The face of the target that this nanobody covers is mixed: exposed strands and the loops beside them offer greasy side chains and free backbone, while neighboring helices add acidic residues. The target is glutaredoxin 4 from *Buchnera aphidicola* subsp. *Schizaphis graminum*, possibly one domain of it, and the binder is a single-domain antibody (VHH). All structures and binding effects described here are calculated; none of them is measured. Both chains are numbered straight through from the first residue shown, not by an antibody scheme.

Target sequence: MNVIEKIERQIKDNIILIYMKGTPQSPSCGFSAQAVQALSICGEKFAYVDILENLDIRKELPRYANWPTFPQLWIKGELIGGCSIILEMLENGELKKIISNAVLNSK

Starting nanobody sequence: QVQLAESGGGLVQPGGSLRLSCSASGGSSIPSSMGWYRQAPGKQRELVASIKQAGGGKTNYADSVKGRFTISRDNVEKRVYLEMNNLKPEDTAVYYCNAERLGVDYWGQGTQVTVSS

Computed backbone of the complex, before any changes:
């Protein structure tokens, strides 16, 4: 399975997915740490991919997503944004609303 | 809520060119798709061009505009552009910017394009 097919499966199969440096338990950079902390505050389960353990994805996802940086939050197969967008959405209440709606509409 | 604002419409002679621009504001997240639709008087609104965020920025064009129109997207500025070349009287319509996010469509107020001698 090529890397594009792997990415498309991951975003299809996981309602809430963050691509990040490191893991939620041990983030490897400040941007990933802040993003995953913001996501954790929203109170729903989420999947992750550690792009430091998945170098094929690290290389190809920026082009596939047309978004050059990590972390990347994906909800219901759509790119939501990176760290600064995630933090802005947390502050204005939009993040929890989108996450709650995505989980509710998938049950 | 995403708010869309179009600009760049106007009156142009057949064979001429225009560039439409659309800015998105309001919502923090990136739209999954942005594009342009048009509606001539008495007709249904129809897709002109769209560009996706993912899949390498895949584009889709109506057959009537292929080779003449080009869509592009700037995710940092949250803008979409439509470069229209070799315009024809049939292209006369109100052009609406569209953005899609999580299954919801957002629309601008429209900008008039008139191709007439």
């Amino acid at each position: 399975m090529n890397v594009i097919e792997k990415i498309e499966r991951q975003i299809k199969d996981n309602i809430i997915l963050i691509y990040m440096k490191g893991t939620p338990q041990s983030p490897s950079c400040g941007f990933s740490a802040q993003a995953v902390q913001a996501l954790s505050i929203c109170g729903e389960k989420f999947a992750y991919v550690d792009i430091l353990e998945n170098l094929d994805i690290r290389k190809e996802l920026p082009r596939y997503a047309n978004w050059p940086t990590f972390p990347q939050l994906w909800i219901k197969g759509e790119l939501i944004g990176g760290c600064s967008i995630i933090l802005e959405m947390l502050e204005n209440g939009e993040l929890k609303k989108i996450i709650s709606n995505a989980v509710l509409n998938s049950k | 809520q995403v708010q869309l604002a179009e600009s760049g419409g106007g009156l142009v002679q057949p064979g001429g060119s225009l560039r439409l621009s659309c800015s998105a504001s309001g919502g923090s997240s990136i739209p999954s798709s942005m594009g342009w639709y048009r509606q001539a008087p008495g007709k249904q609104r129809e897709l002109v061009a769209s560009i996706k965020q993912a899949g390498g920025g895949k584009t889709n064009y109506a057959d009537s505009v292929k080779g003449r129109f080009t869509i592009s997207r700037d995710n940092v500025e949250k803008r979409v552009y439509l470069e229209m070349n070799n315009l024809k009287p049939e292209d006369t319509a109100v052009y609406y910017c569209n953005a899609e996010r999580l299954g919801v469509d957002y629309w601008g107020q429209g900008t008039q394009v008139t191709v007439s001698s």

On the target, I75, I80, I85, M89 and I98 supply much of the greasy surface, W67, W74 and Y64 supply aromatic rings, and E78, E88 and E94 supply negative charge. In the starting model, the binder's CDR1 lies across the strand residues and the helix carrying E88 and M89. CDR2 runs beside Y64, A65 and N66, and CDR3 reaches E78, E94 and I98. Each mutant below is compared with the parent sequence, meaning the best design up to that point.

The first mutant is S32K/A54M/G56S/R101E. In the parent sequence, S32 in CDR1 hydrogen-bonds to the target's E78. In CDR2, A54 packs against Y64 and W74, while G56 shares a backbone hydrogen bond with Y64. R101 in CDR3 forms a salt bridge with E94. The combination is predicted to be harmful, so the parent sequence stays as it is. The model gives no dependable placement for the new side chains. R101E puts a negative charge where a positive one faced E94, so repulsion may contribute, but four changes arrive together and none can be blamed alone.

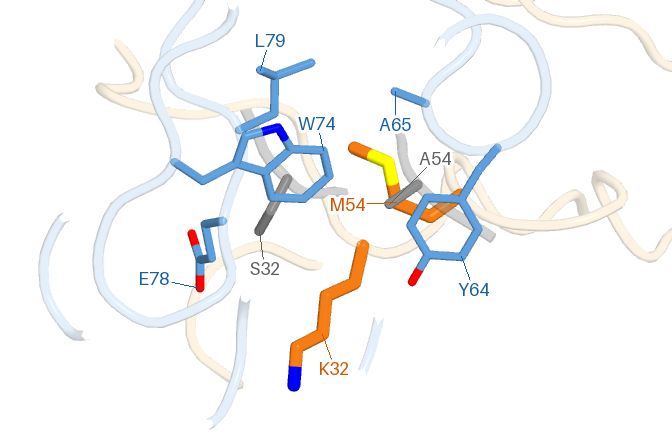
Binder changes A54M and S32K near target residues Y64, A65, W74, E78 and L79, with the old side chains gray, the new ones orange and the target's residues blue. Dashes in these pictures mark polar contacts in a single prediction; only those that persist from model to model count as bonds in the text.

Next comes S28R/S29L/I30V/R101N. Three of these positions are neighbors in CDR1: S28 hydrogen-bonds to the target's E88, N92 and E94, S29 packs on I80 and M89, and I30 packs on W67 and I85 while pairing with I80 through backbone. R101 is again the CDR3 partner of E94. The calculation strongly disfavors this mutant, and the parent sequence is kept. The new residues have no reliable modelled position, so the contacts cannot explain the result or separate the four changes.

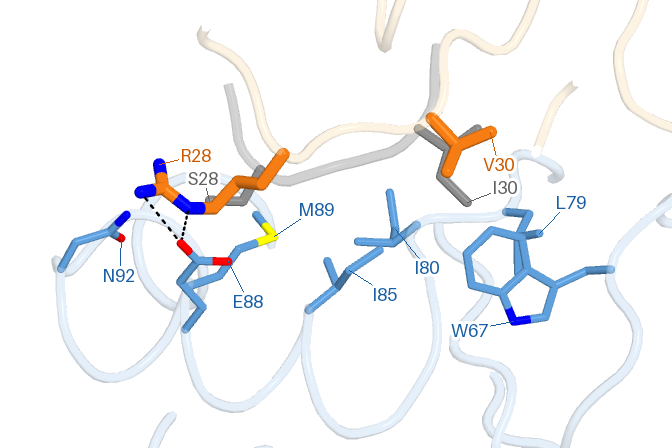
Binder changes S28R and I30V, drawn with target residues W67, L79, I80, I85, E88, M89 and N92.

S28Y/S33A/Q53N/A54P spans CDR1 and CDR2. S28 has the hydrogen bonds just described, and S33 has no steady contact with the target. The side chain of Q53 hydrogen-bonds to the backbone of A65 and N66 and also packs on L79, while A54 rests against Y64 and W74. This mutant is predicted to be harmful and is not carried forward. Its interface cannot be placed with confidence. Asparagine is shorter than glutamine, so N53 may reach the target's backbone less well, though the grouping leaves each change's share unknown.

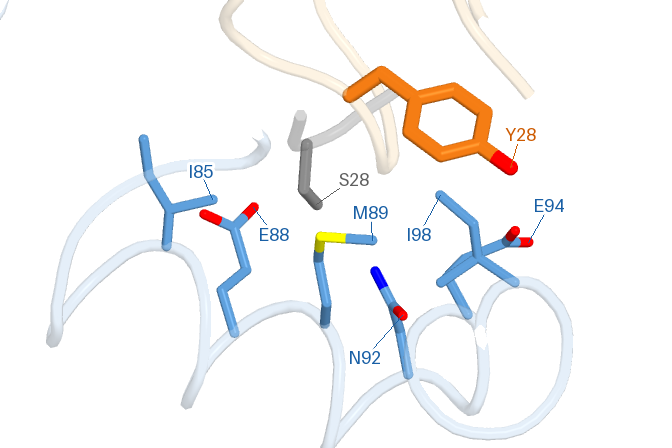
Binder change S28Y, drawn with target residues I85, E88, M89, N92, E94 and I98.

S29F is a single change in CDR1, where S29 packs on the target's I80 and M89. It is predicted to be strongly helpful, and the mutant becomes the parent sequence. Oddly, F29 shows no steady contact of its own in this model. L102 in CDR3 gains packing on I80, while I30 loses its backbone hydrogen bond with the same residue. A large aromatic ring suits greasy surroundings in general, but these contacts do not fully account for so large a gain.

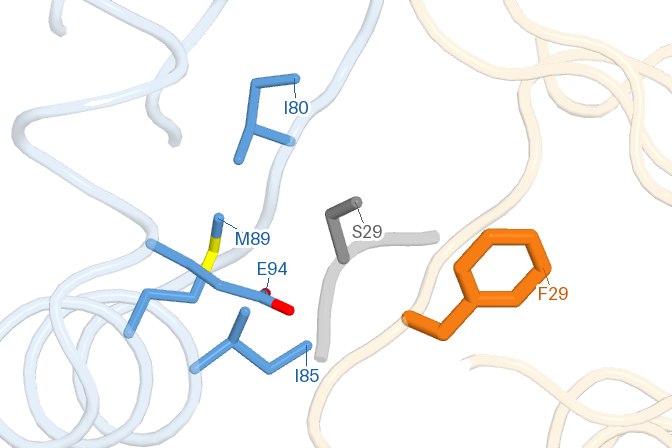
Binder change S29F, drawn with target residues I80, I85, M89 and E94.

I30S, one position along in CDR1, replaces a residue that packs on the target's W67 and I85. The change is predicted to be harmful, and isoleucine stays. S30 makes only slight contact with L79. Nearby, S28 gains a hydrogen bond to E94 and F29 now packs on I80 and M89, yet the calculation does not treat these as enough. The likely reason is that serine is too small and polar to replace isoleucine's greasy contact.

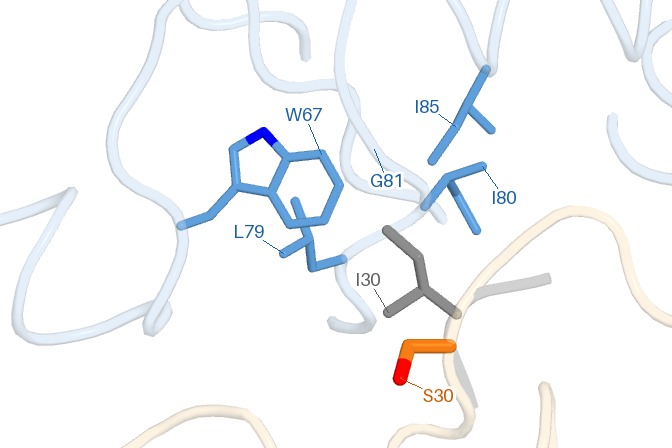
Binder change I30S, drawn with target residues W67, L79, I80, G81 and I85.

L102R moves to CDR3. L102 packs on the target's I75, E78, I80 and I98, and its backbone hydrogen-bonds to E78. The calculation strongly disfavors the change, leaving the parent sequence in place. R102 keeps packing only on I98 and loses the backbone bond. Around it, S28 loses its hydrogen bond to E88, and the Q53 side chain trades the backbone of A65 and N66 for that of L79, which it also packs against. The backbone of R73, in the framework, picks up a hydrogen bond to N66. A charged side chain probably fits poorly among the isoleucines, even with acids close by.

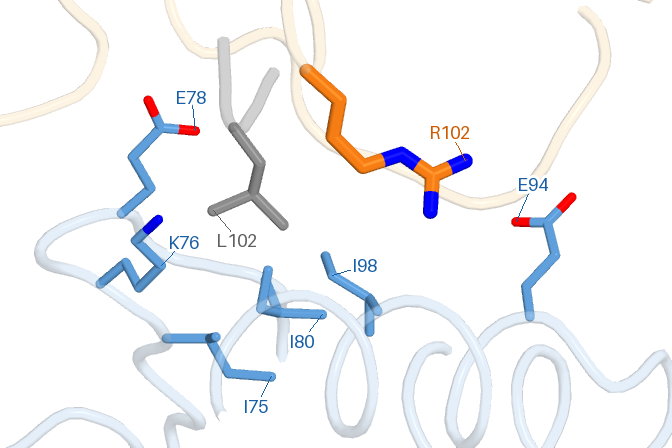
Binder change L102R, drawn with target residues I75, K76, E78, I80, E94 and I98.

L102F tests the same CDR3 position with a side chain that is still greasy but larger and aromatic. The leucine's contacts are those just given: I75, E78, I80 and I98, plus the backbone bond to E78. This change too is predicted to be strongly harmful, and leucine remains. F102 keeps E78, I80 and I98 but loses I75 and the backbone bond. S32 also loses its hydrogen bond to E78, and Q53 gives up the backbone of N66 while packing on L79. N75, in the framework, gains a hydrogen bond to that N66 backbone and packs on W67. Greasiness alone seems insufficient here; the ring's size may be the problem.

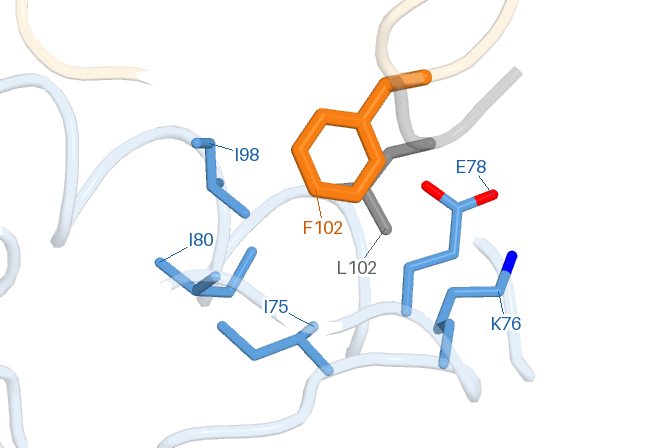
Binder change L102F, drawn with target residues I75, K76, E78, I80 and I98.

S28M returns to CDR1. In the current parent sequence, S28 hydrogen-bonds to the target's E88 and packs against it. The change is predicted to be harmless, with no clear gain, so serine is retained. M28 packs on I85 and E88 but has no hydrogen bond. A plausible reading is that new greasy contact roughly offsets the lost polar one.

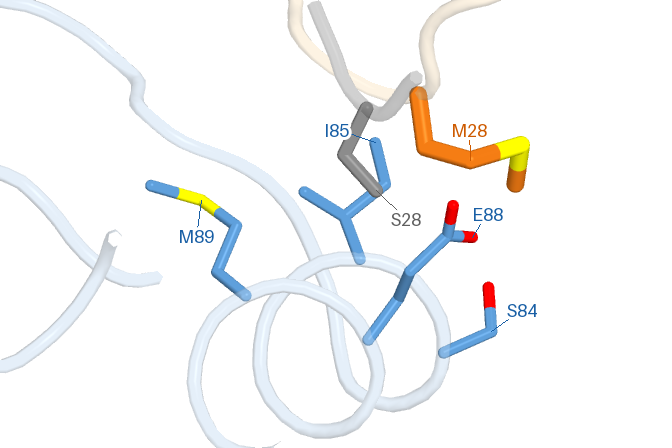
Binder change S28M, drawn with target residues S84, I85, E88 and M89.

G55A adds a single methyl group in CDR2, where G55 shares a backbone hydrogen bond with the target's Y64. The calculation favors it, and A55 joins the parent sequence. The backbone bond survives, and the alanine also packs on Y64. That small greasy contact beside an aromatic ring is the likely source of the benefit.

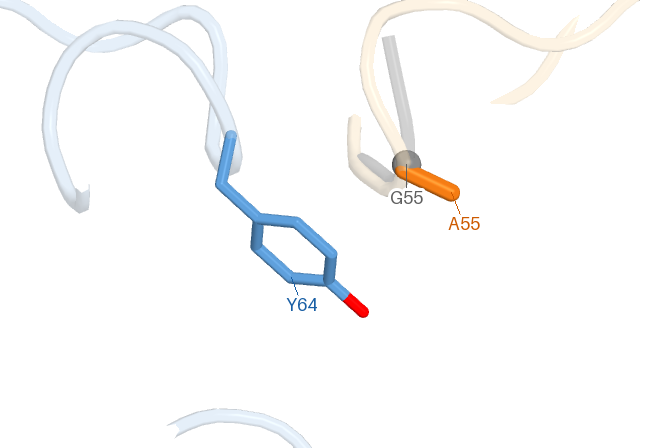
Binder change G55A, drawn with target residue Y64.

S28T, tried on this new parent sequence, replaces the CDR1 serine that hydrogen-bonds to and packs on E88. It is predicted to be harmless, and S28 stays. T28 packs on I85 and E88, without the hydrogen bond. As with methionine, a little more greasy contact may balance the polar loss.

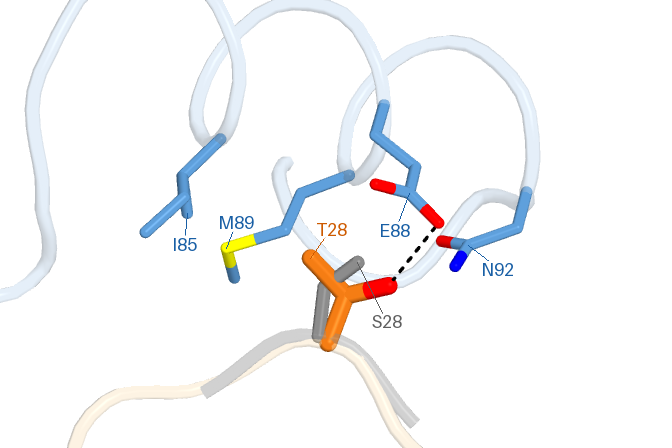
Binder change S28T, drawn with target residues I85, E88, M89 and N92.

I30V trims a CDR1 side chain that packs on the target's W67, L79 and I85. This change also counts as harmless in the prediction, and the parent sequence keeps isoleucine. V30 packs on W67 and I80, and N75 gains a hydrogen bond to N66. Valine is smaller but still greasy, which probably explains why it is tolerated where serine is not.

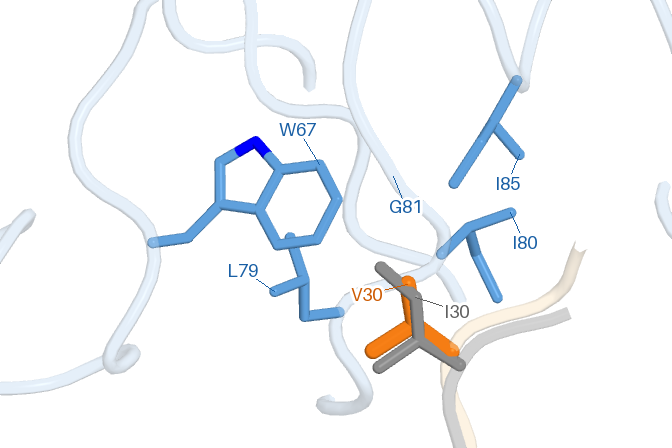
Binder change I30V, drawn with target residues W67, L79, I80, G81 and I85.

L102K puts another positively charged residue at the CDR3 position that packs on I75, E78, I80 and I98 and bonds to E78 through backbone. The mutant is strongly disfavored by the calculation and is dropped. Its interface has no trustworthy modelled placement, so no new contacts can be described. The outcome matches that of arginine, and charge in a largely greasy site is again the likely difficulty.

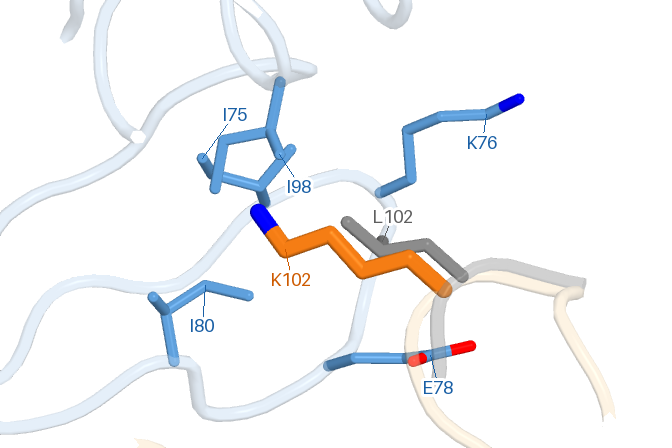
Binder change L102K, with the mutant laid onto the earlier design's pose, drawn with target residues I75, K76, E78, I80 and I98.

S28T/G56F/E100R/R101Q combines CDR1, CDR2 and CDR3. S28 bonds to and packs on E88, G56 shares a backbone hydrogen bond with Y64, E100 has no steady target contact, and R101 holds its salt bridge with E94. Together the changes are predicted to be helpful, and all four enter the parent sequence. T28 now packs on E88 and M89 and hydrogen-bonds to N92 and E94. F56 keeps the backbone bond and packs on I4, R63 and Y64. R100 still lacks a steady contact, Q101 makes only slight contact with E78, and F29 gains packing on I80 and M89. The new aromatic packing by F56 may help, but it is not tested alone. S28T by itself is neutral in the previous background, and the salt bridge is lost without spoiling the overall result.

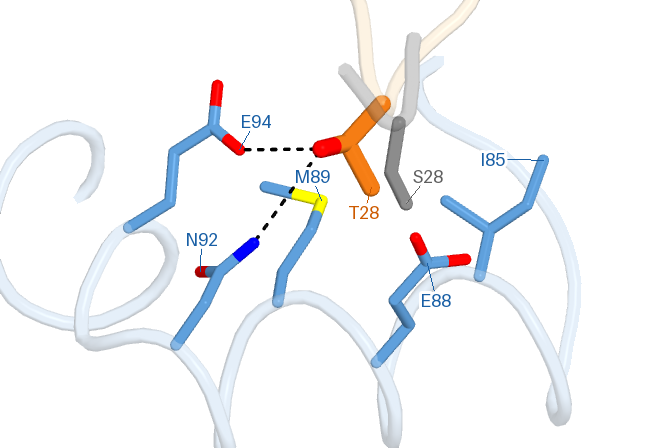
Binder change S28T, drawn with target residues I85, E88, M89, N92 and E94.

L102W places the largest aromatic side chain at the CDR3 position, replacing leucine's packing on I75, E78, I80 and I98 and its backbone bond to E78. The prediction is strongly harmful, and the parent sequence is unchanged. W102 packs on I80, M89, E94 and I98, but I75, E78 and the backbone bond are lost. T28 gains a hydrogen bond to E88 while losing those to N92 and E94 and its packing on M89. As with phenylalanine, excess size is a reasonable explanation.

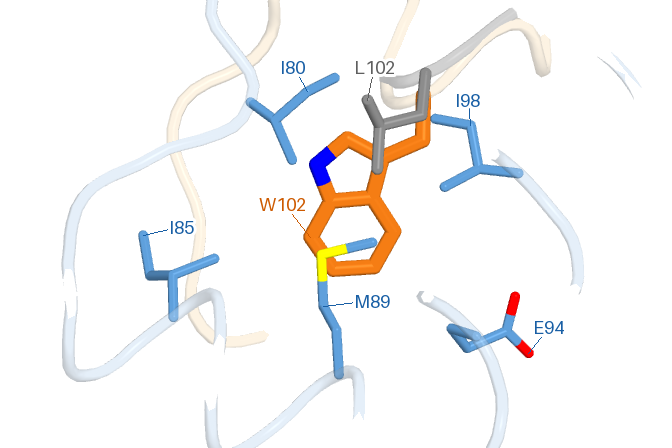
Binder change L102W, with the old binder laid onto the new pose, drawn with target residues I80, I85, M89, E94 and I98.

I30V is tried again in the new background. Here I30 packs on W67, L79 and I85 and shares a backbone hydrogen bond with I80. Once more the change is predicted to be harmless, and I30 is kept. V30 packs on W67 and I80 and preserves the backbone bond. Retaining a greasy side chain appears to matter more than its exact size.

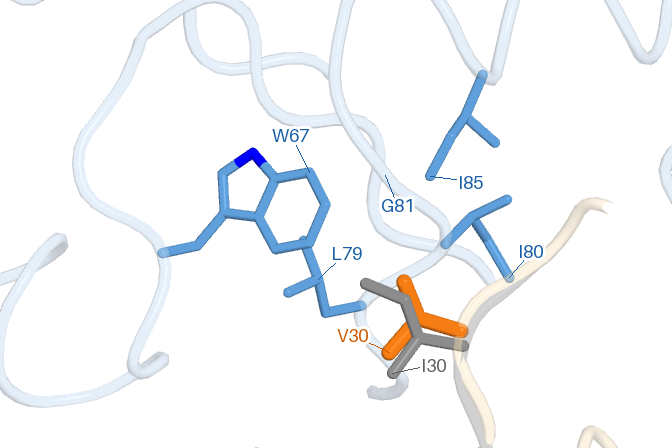
Binder change I30V, drawn with target residues W67, L79, I80, G81 and I85.

F29H/S32F/A54L/G57W changes two residues in each of CDR1 and CDR2. F29 packs on the target's I80, M89 and I98, S32 hydrogen-bonds to E78, A54 packs on Y64 and W74, and G57 makes slight contact with N66. The calculation strongly disfavors the set, which is not carried forward. H29 packs on I85 and M89, F32 on E78 and L79, and L54 only on Y64, while W57 finds no steady contact. I30, though unchanged, loses its packing on W67, L79 and I85. Phenylalanine cannot replace serine's side-chain hydrogen bond to E78, which may be part of the cost, but the four effects cannot be separated.

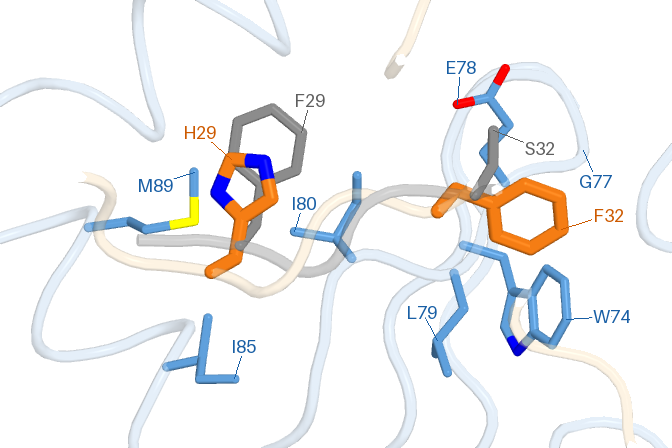
Binder changes F29H and S32F, drawn with target residues W74, G77, E78, L79, I80, I85 and M89.

The best design overall is therefore the S28T/G56F/E100R/R101Q mutant, built on S29F and G55A. It is predicted to bind far better than the starting nanobody, and its modelled interface is confident.

Best nanobody sequence: QVQLAESGGGLVQPGGSLRLSCSASGGTFIPSSMGWYRQAPGKQRELVASIKQAAFGKTNYADSVKGRFTISRDNVEKRVYLEMNNLKPEDTAVYYCNARQLGVDYWGQGTQVTVSS

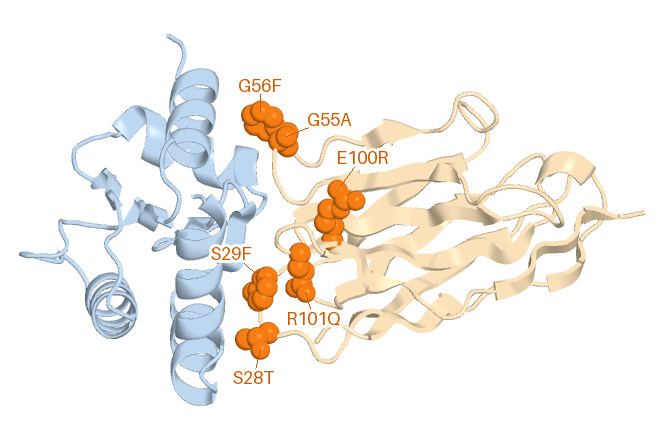
The whole final complex, with the target pale blue, the binder pale orange and the side chains that differ from the start shown as orange spheres.

The predictions favor a binder that fills the target's greasy strand surface and keeps polar contacts at its edges. L102 is the most demanding position: it wants leucine, which packs on I75, E78, I80 and I98, and every replacement tried, whether charged (R, K) or bulky and aromatic (F, W), is strongly disfavored. Position 30 wants a greasy side chain against W67 and its neighbors; isoleucine and valine both serve, while serine does not. Position 29 favors phenylalanine over serine, near I80, M89 and I98, though leucine and histidine appear only within harmful groups and remain unresolved.

In CDR2, A55 is favored for its added contact with Y64. F56 is promising for its packing on I4, R63 and Y64, but its benefit is never isolated. Keeping Q53 for the backbone of A65 and N66, the small A54 beside Y64 and W74, and S32 for E78 is the cautious choice, since changes there occur only in harmful combinations. Position 28 is forgiving: serine, threonine and methionine are all acceptable to the calculation. At position 101, the salt bridge to E94 seems dispensable, since glutamine belongs to a helpful combination, but an acid facing E94 is best avoided.